Binder design against a bacterial CBS domain-containing protein

An arginine on a loop stands out in the site on this bacterial CBS domain-containing protein, where it sits beside a helical surface rich in leucine and isoleucine. The starting binder is a three-helix minibinder of 72 residues. All structures and binding outcomes described here come from computation, not from measurement.

Target sequence: MNHLFHTDEEDEERQWLEGMENQDEPEIKEAVRIQDPISKMMMTKPLTIELGTSLRHVLDQMQDHSQNCALVVDNGILTGILTERDILLKITGKGYDFDVSVVDEFMSPNPETLTPEDSLAYALNKMHIGGFRNVPIVDDEHCPVGSIGITDIISIIADYFSTEIINLPPLDKAIDTQRPEGG

Starting binder sequence: SAFERAKRLYERLERRYRENGGDPREFLYAALEAMKESIEYALEIGDPEEADKIYDYFIDKMLEFLEELRRQ

Here is the predicted structure of the unmutated complex.
Amino acid sequence: MNHLFHTDEEDEERQWLEGMENQDEPEIKEAVRIQDPISKMMMTKPLTIELGTSLRHVLDQMQDHSQNCALVVDNGILTGILTERDILLKITGKGYDFDVSVVDEFMSPNPETLTPEDSLAYALNKMHIGGFRNVPIVDDEHCPVGSIGITDIISIIADYFSTEIINLPPLDKAIDTQRPEGG
Amino acid sequence: SAFERAKRLYERLERRYRENGGDPREFLYAALEAMKESIEYALEIGDPEEADKIYDYFIDKMLEFLEELRRQ
Repeated sequence: MNHLFHTDEEDEERQWLEGMENQDEPEIKEAVRIQDPISKMMMTKPLTIELGTSLRHVLDQMQDHSQNCALVVDNGILTGILTERDILLKITGKGYDFDVSVVDEFMSPNPETLTPEDSLAYALNKMHIGGFRNVPIVDDEHCPVGSIGITDIISIIADYFSTEIINLPPLDKAIDTQRPEGG
Repeated sequence: SAFERAKRLYERLERRYRENGGDPREFLYAALEAMKESIEYALEIGDPEEADKIYDYFIDKMLEFLEELRRQ
């Protein structure tokens, strides 16, 4: 890649930065602290997909519902996850027939999960150390009740910056040394 | 590259924050938006592997920033 900066490119970046400064301030909602359980934050209803669903249907559903992941279930029980990262890296441009290929072939099976009672701090640490961008939230029967992304947690910390920084665990230490691959 | 463009953008945001005595909240929100824009740019030019690298870069940098503030 050419490493020389173009004047036009630098001007574009400057204009973008100026536009960011003019955006509305983030809205501070109810008092949510990083030690609070996940259930205290507003959880997005997860997109669930049955095993054996065609890639075409899964991709259409993710687009139609503006979801960055799909939770794959077998009779309501969580079995896997398919993320936008999986789509971009494993599927796009590879020549698969979306009407024949099924979600099972590309999903991350048996993903790490959280419960609604887990703290936001625990979730952040688990996702950071495990390299997960999104984690399903399941009930006692292993049925999906939500999902949470690392950017969601960073946004929450930003809303309550002063209080949450003191309680953030050290980021250079793994608590859980065993983890599945995937998103 | 899309990655080098994204890296320059983050560095400019961080420099402005440090030089102006900025609000850490505003910085983190700007960094999240910069990440989104940078990923969209990488995908528009057809480079999903660069988009993946951009995501990881921004997340790591934002967590480093939060850790730095925690230690103050």

That arginine is the target's Arg133. In the starting model it forms salt bridges with binder Asp52 and Asp56, both on helix 3. The rest of that helix runs along target Ile150, Ile154, Ile157 and Phe161, while binder helix 2 covers Thr151 and Ala158. Each design mutates the best design so far, initially the starting binder, and is compared with it.

The R5Y/L63M change is predicted to hurt binding badly. Binder Arg5, on helix 1, only grazes target Glu12, whereas Leu63 lies against target His128, Ile154 and Leu171. Flexible methionine may fill that space less well, but the mutant has no reliable pose, and either mutation could be responsible.

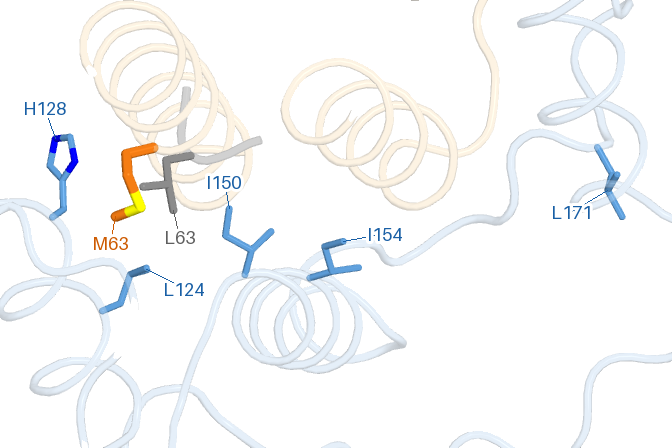
L63M is shown with target Leu124, His128, Ile150, Ile154 and Leu171, with the old side chain in gray, the new one in orange and the target's residues in blue. Each close-up shows one of several predicted models, with close polar atoms joined by dashes; the text follows the consensus of the predictions, so the two can differ.

R8H/Y29L/A30R is likely about neutral for binding the target. The binder loses the salt bridge from Arg8 to target Glu9 and the hydrogen bond from Tyr29 to target Asp159. In a shifted pose, Leu29 keeps target Ala158 and adds Met20, while Arg30 rests on target Trp16. New packing may offset the lost polar contacts. The starting binder stays the best design so far.

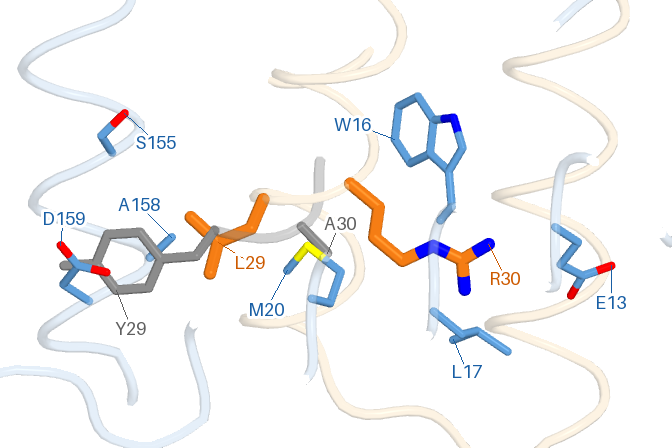
Y29L and A30R are shown with target Trp16, Met20, Ala158 and Asp159 among their neighbors.

What A34G/D56I/E64Q does to predicted binding is weaken it sharply, leaving no dependable pose. Isoleucine cannot reproduce the salt bridge from binder Asp56 to target Arg133, a plausible cause. Binder Ala34 and Glu64 have little or no target contact, although glycine at 34 could also loosen helix 2.

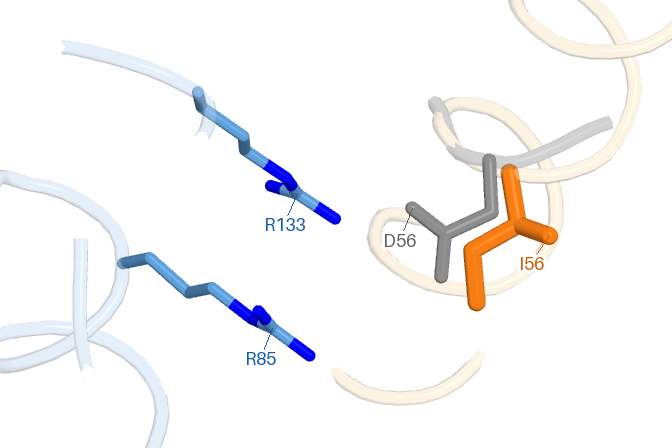
D56I is laid onto the earlier pose beside target Arg85 and Arg133.

The L9A/D56N/L63R change also hurts modelled binding severely, and the binder cannot be placed with confidence. Asparagine keeps the shape of binder Asp56 but drops the charge that complements target Arg133. Arginine at binder position 63 brings a charge to a largely nonpolar patch, and L9A trims a residue with no lasting target contact. Their effects cannot be separated.

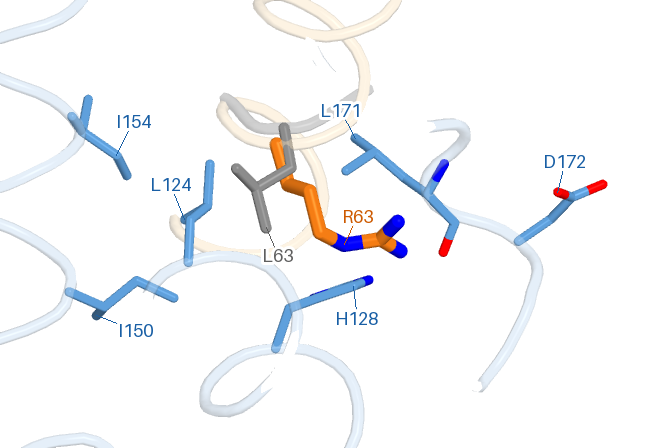
L63R is laid onto the earlier pose near target His128, Ile154, Leu171 and Asp172.

L63V/L69A is likely beneficial for binding the target. Both helix 3 side chains shrink: Val63 retains only target His128, while Ala69 keeps target Phe161 and adds Ile165. Binder Leu28, Phe65 and Leu66 now reach Phe161 too, which suggests that less bulk lets the helices close around this ring. Both mutations carry forward into the new best design so far.

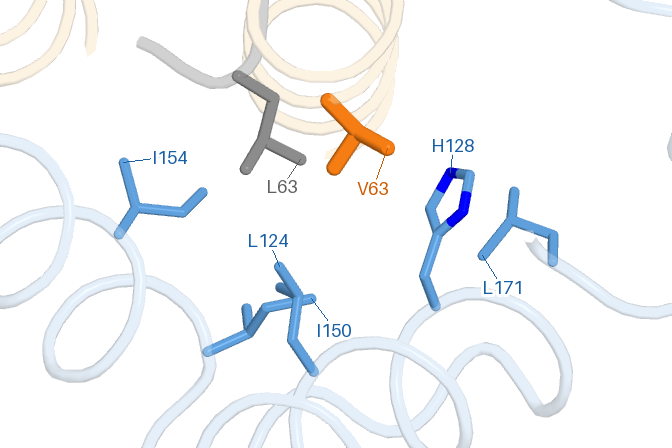
L63V is shown with target Leu124, His128, Ile150, Ile154 and Leu171.

What M35Q/D56Q/L66Y does to computed binding is weaken it greatly. Binder Gln56 still hydrogen bonds to target Arg133, but the charge pairing is gone. The pose shifts, and binder Tyr66 gives up target Ile165 while reaching Leu168, Leu171 and the backbone of Pro169. Position 35 only brushes target Thr151 before and after. The added contacts evidently do not compensate, perhaps because of the lost salt bridge or the bulkier ring.

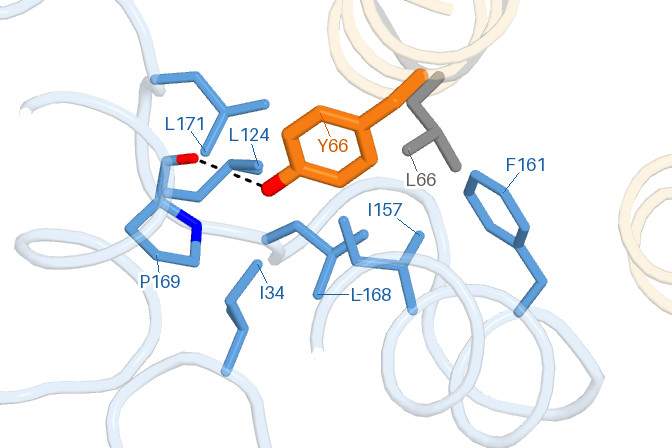
L66Y is shown with target Ile157, Phe161, Leu168, Pro169 and Leu171.

The L13A/Y29R/D52R change is predicted to hurt binding heavily, and no credible pose emerges. Binder Asp52 bridges target Arg85 and Arg133, so an arginine there would probably be repelled by both. Y29R replaces the binder's ring on target Ala158, though its charge could suit Asp159, and Leu13 has no persistent target contact by this stage.

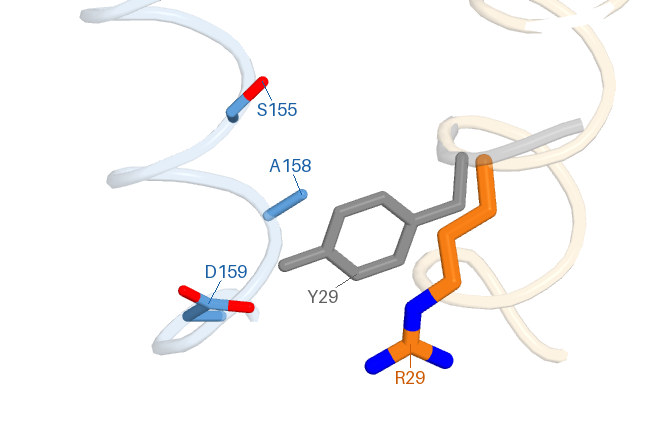
Y29R is laid onto the earlier pose near target Ser155, Ala158 and Asp159.

L28A/E64H is likely very detrimental to binding the target. Binder Leu28, on helix 2, covers target Ala158 and Phe161, and alanine is probably too short to do so. No firm pose remains to confirm this. Binder Glu64 makes no regular target contact, but its replacement could still contribute.

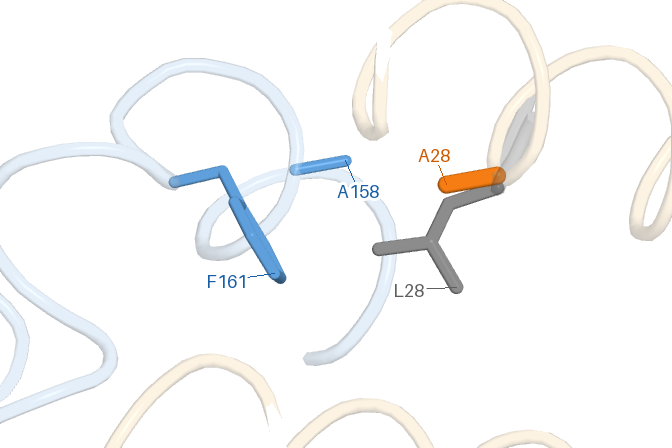
L28A is laid onto the earlier pose beside target Ala158 and Phe161.

What L43I/D56R/E64K does to predicted binding is weaken it drastically, again without a trustworthy pose. D56R turns the binder's attraction to target Arg133 into a likely repulsion, and E64K adds further positive charge to helix 3. L43I also reshapes the binder side chain that rests on target Leu88.

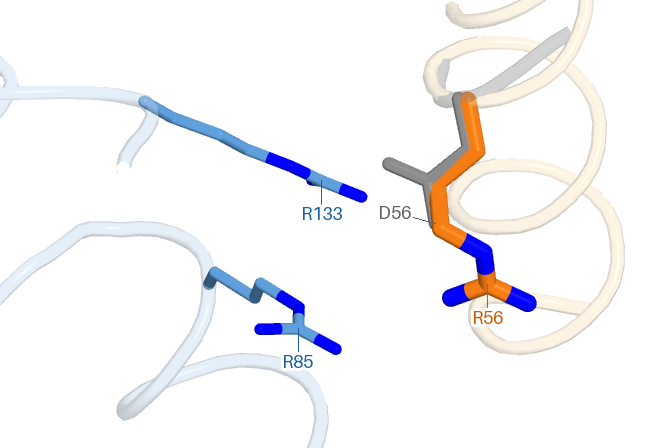
D56R is laid onto the earlier pose near target Arg85 and Arg133.

The A30S/Y55F change hurts computed binding by a wide margin, and the pose becomes uncertain. Binder Tyr55 lies against target Arg133 and Ile150, and phenylalanine removes only its hydroxyl, while Ala30 has no stable target contact here. The contacts do not explain so large a loss.

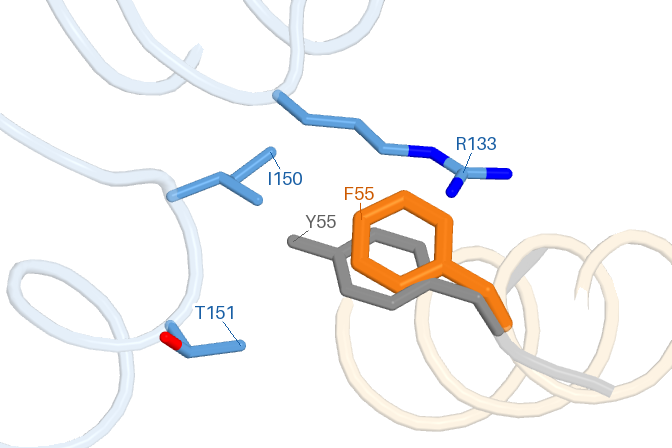
Y55F is laid onto the earlier pose with target Arg133, Ile150 and Thr151.

L32F/I59F/L66V is likely strongly detrimental to binding the target. All three binder positions lie in the nonpolar center of the interface: Leu32 on target Thr151, Ile154 and Ser155, Ile59 on Ile150, and Leu66 on Ile157, Phe161 and Ile165. The phenylalanines may crowd this surface while valine leaves a gap, but there is no reliable pose to inspect.

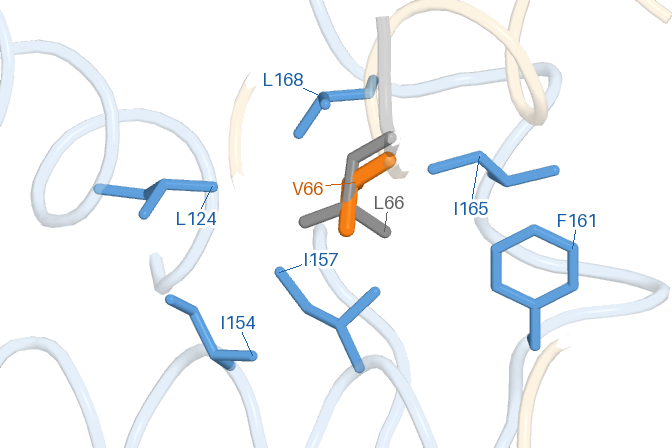
L66V is laid onto the earlier pose among target Ile154, Ile157, Phe161 and Ile165.

What L13V/Y29W/D56T does to modelled binding is weaken it severely, with no convincing pose. Threonine at binder position 56 forfeits the salt bridge to target Arg133, a loss shared with several earlier poor designs. Tryptophan at binder position 29 may also fit awkwardly over target Ala158 and Asp159, while Leu13 lies outside the steady interface.

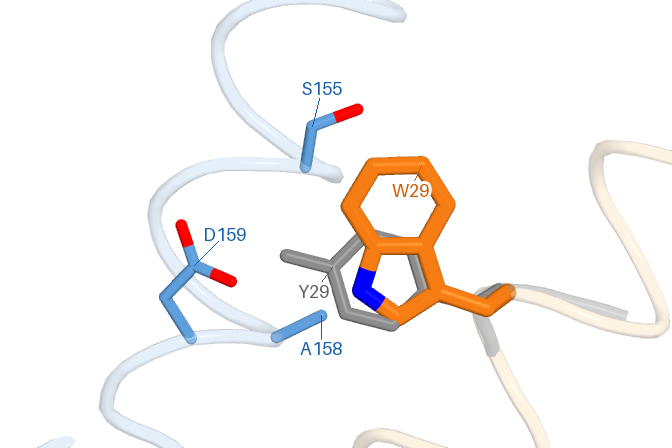
Y29W is laid onto the earlier pose near target Ser155, Ala158 and Asp159.

The R12L/D52E/I59W change is predicted to hurt binding greatly, and the binder adopts a different pose. Its Glu52 touches target Ala121 instead of pairing with Arg85 and Arg133. Binder position 59 leaves target Ile150, with the tryptophan landing on Ala31, Val32, Arg33, Tyr160 and Phe161. Position 12 stays clear of the target. The longer acid or the large ring may be incompatible with the original fit.

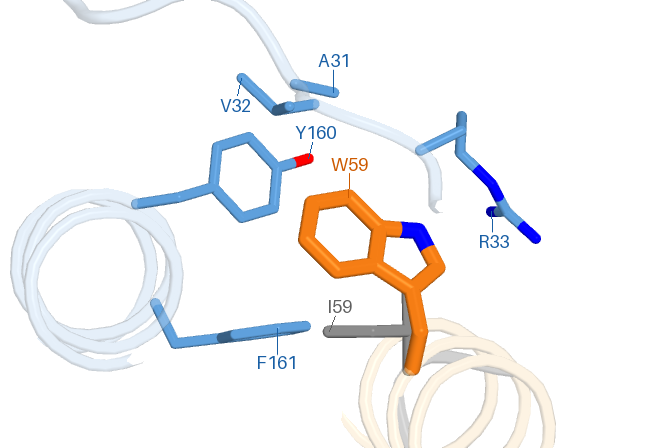
I59W is shown with target Ala31, Val32, Arg33, Tyr160 and Phe161, with the old binder laid onto the new pose.

R25D/E49R/F65Y is likely highly detrimental to binding the target, and it yields no dependable pose. Binder Arg25 lies against target Ala158 and Asp159, so aspartate would set acid against acid. E49R puts a positive charge by target Leu89, near the site's arginines, and F65Y adds a hydroxyl to a binder ring touching target Phe161. Any of these could matter.

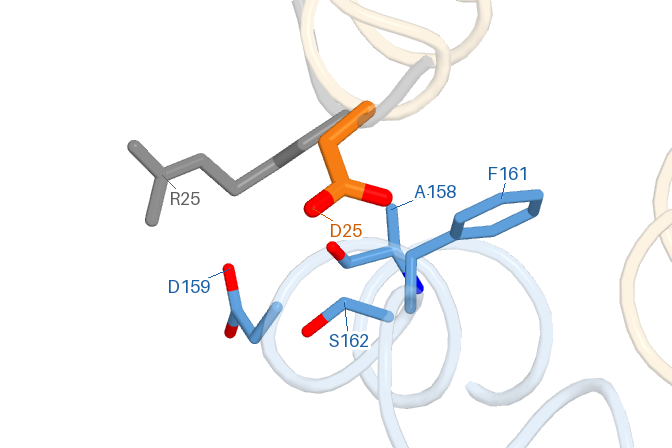
R25D is laid onto the earlier pose near target Ala158, Asp159, Phe161 and Ser162.

What R25H/E26R/Y29K does to predicted binding is strengthen it. On helix 2, Lys29 replaces the tyrosine's hydrogen bond to target Asp159 with a salt bridge. His25 hydrogen bonds to the backbone of target Ala158 and touches Pro26 and Phe161, and binder Arg26 reaches the backbone of target Gln23. The pose shifts, drawing binder Phe65 and Ala69 off Phe161. Better polar pairing plausibly explains the gain, though no mutation is isolated. All three carry forward into the new best design so far.

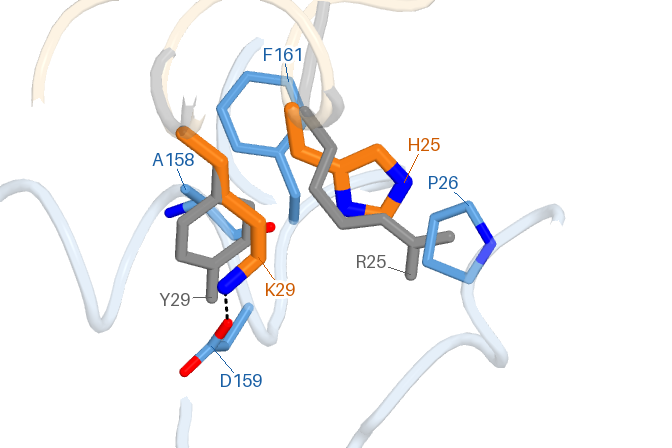
R25H and Y29K are shown with target Pro26, Ala158, Asp159 and Phe161, with the old binder laid onto the new pose.

The D23N/Y55M change is roughly neutral for computed binding and is not kept. Binder Met55 holds on to target Arg133 but loses Ile150 and Thr151, while Asp56 gains a salt bridge to target Arg85, perhaps in compensation. Position 23, in a binder loop, only skims the target either way. A ring at 55 therefore seems dispensable, which leaves the A30S/Y55F result puzzling.

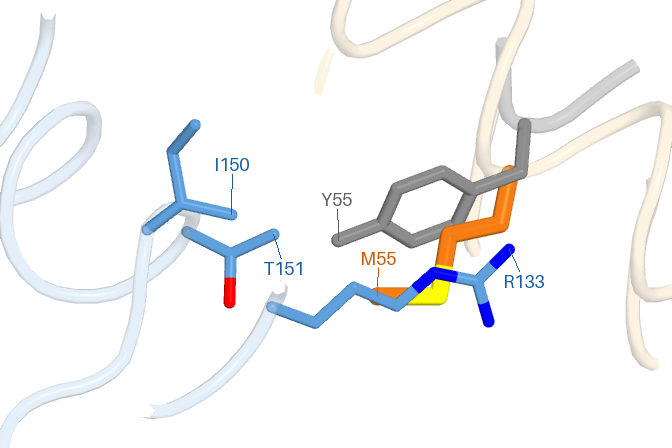
Y55M is shown with target Arg133, Ile150 and Thr151.

P24T/A30W/E37V is likely neutral for binding the target, and is also set aside. Binder Thr24 largely loses the proline's contact with target Ile165, and Val37 gives up the glutamate's hydrogen bond to target Trp16. Binder Trp30 leaves Trp16 and lies on target Met20 and Glu21. These contacts appear to be exchangeable at little cost.

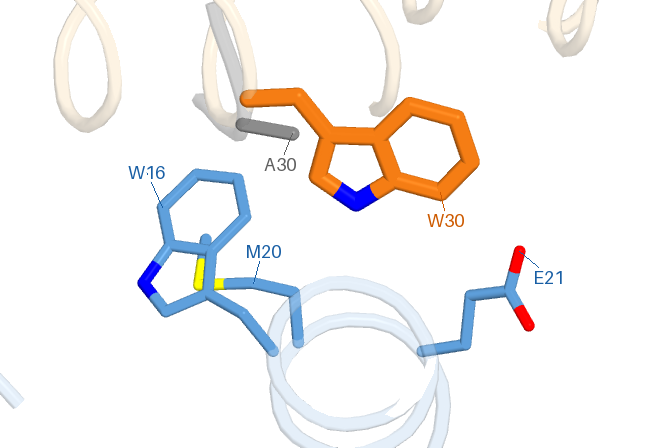
A30W is shown with target Trp16, Met20 and Glu21.

What V63Y/L66I/R70L does to modelled binding is strengthen it. Binder Tyr63 keeps target His128, trades Leu171 for Leu124 and hydrogen bonds to Asn125. Ile66 settles on target Ile154 and Ile157, and Leu70 covers Phe161 where the arginine lay along Leu168, Pro169 and Pro170. With the pose shifting, binder Ala69 regains Phe161 and Lys29 adds a hydrogen bond to target Ser155. Helix 3 seems to benefit from concentrating its packing on the target's helices, though the credit belongs to the set, and all three mutations are kept.

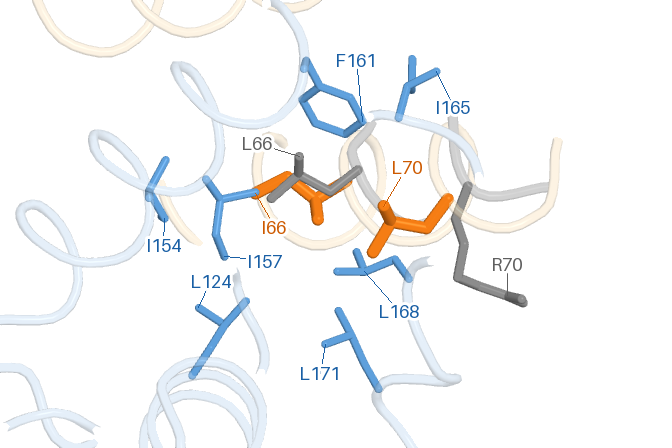
R70L and L66I are shown with target Ile154, Ile157, Phe161 and Leu168 among their neighbors.

This design is the best overall. It differs from the start by R25H/E26R/Y29K/L63Y/L66I/L69A/R70L, has a confidently modelled interface and is predicted to bind far better.

Final binder sequence: SAFERAKRLYERLERRYRENGGDPHRFLKAALEAMKESIEYALEIGDPEEADKIYDYFIDKMYEFIEEALRQ

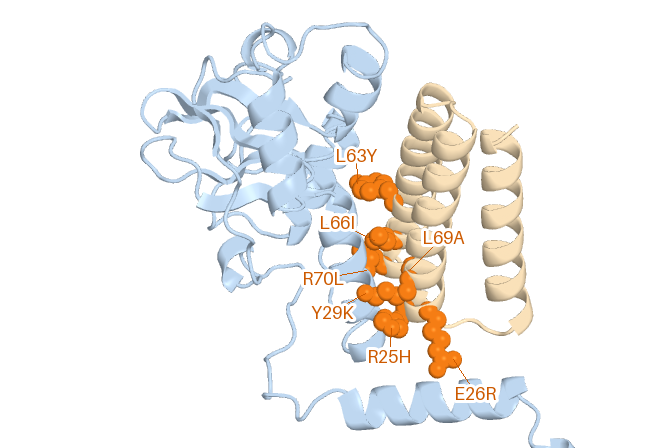
The final complex is shown with the target in pale blue, the binder in pale orange and the side chains that differ from the start as orange spheres.

The predictions favor aspartates at binder positions 52 and 56, facing target Arg85 and Arg133. Every design that replaces either fares far worse, although always alongside other mutations. Next to them, binder Leu43 and Pro48 cover target Leu88, and tyrosine or methionine at 55 lies along Arg133.

Across the center, the models favor medium-sized nonpolar side chains: binder Leu32, Ile59, Met62 and Ile66 on target Ile150, Thr151, Ile154 and Ile157, then Pro24, Leu28, Ala69 and Leu70 around Phe161. Position 63 accommodates leucine, valine or tyrosine against target His128, with tyrosine also reaching Asn125. Near target Asp159, the favored binder residues are His25 and Lys29, which offer hydrogen bonds and an opposite charge. Contacts with the target's N-terminal stretch appear optional.

The predictions argue against neutralizing or reversing the two aspartates, placing an acid at 25, shortening Leu28, or putting aromatic rings at 32, 59 or 66. Each of these warnings rests on combined mutations, so the repeated evidence at position 56 is the firmest.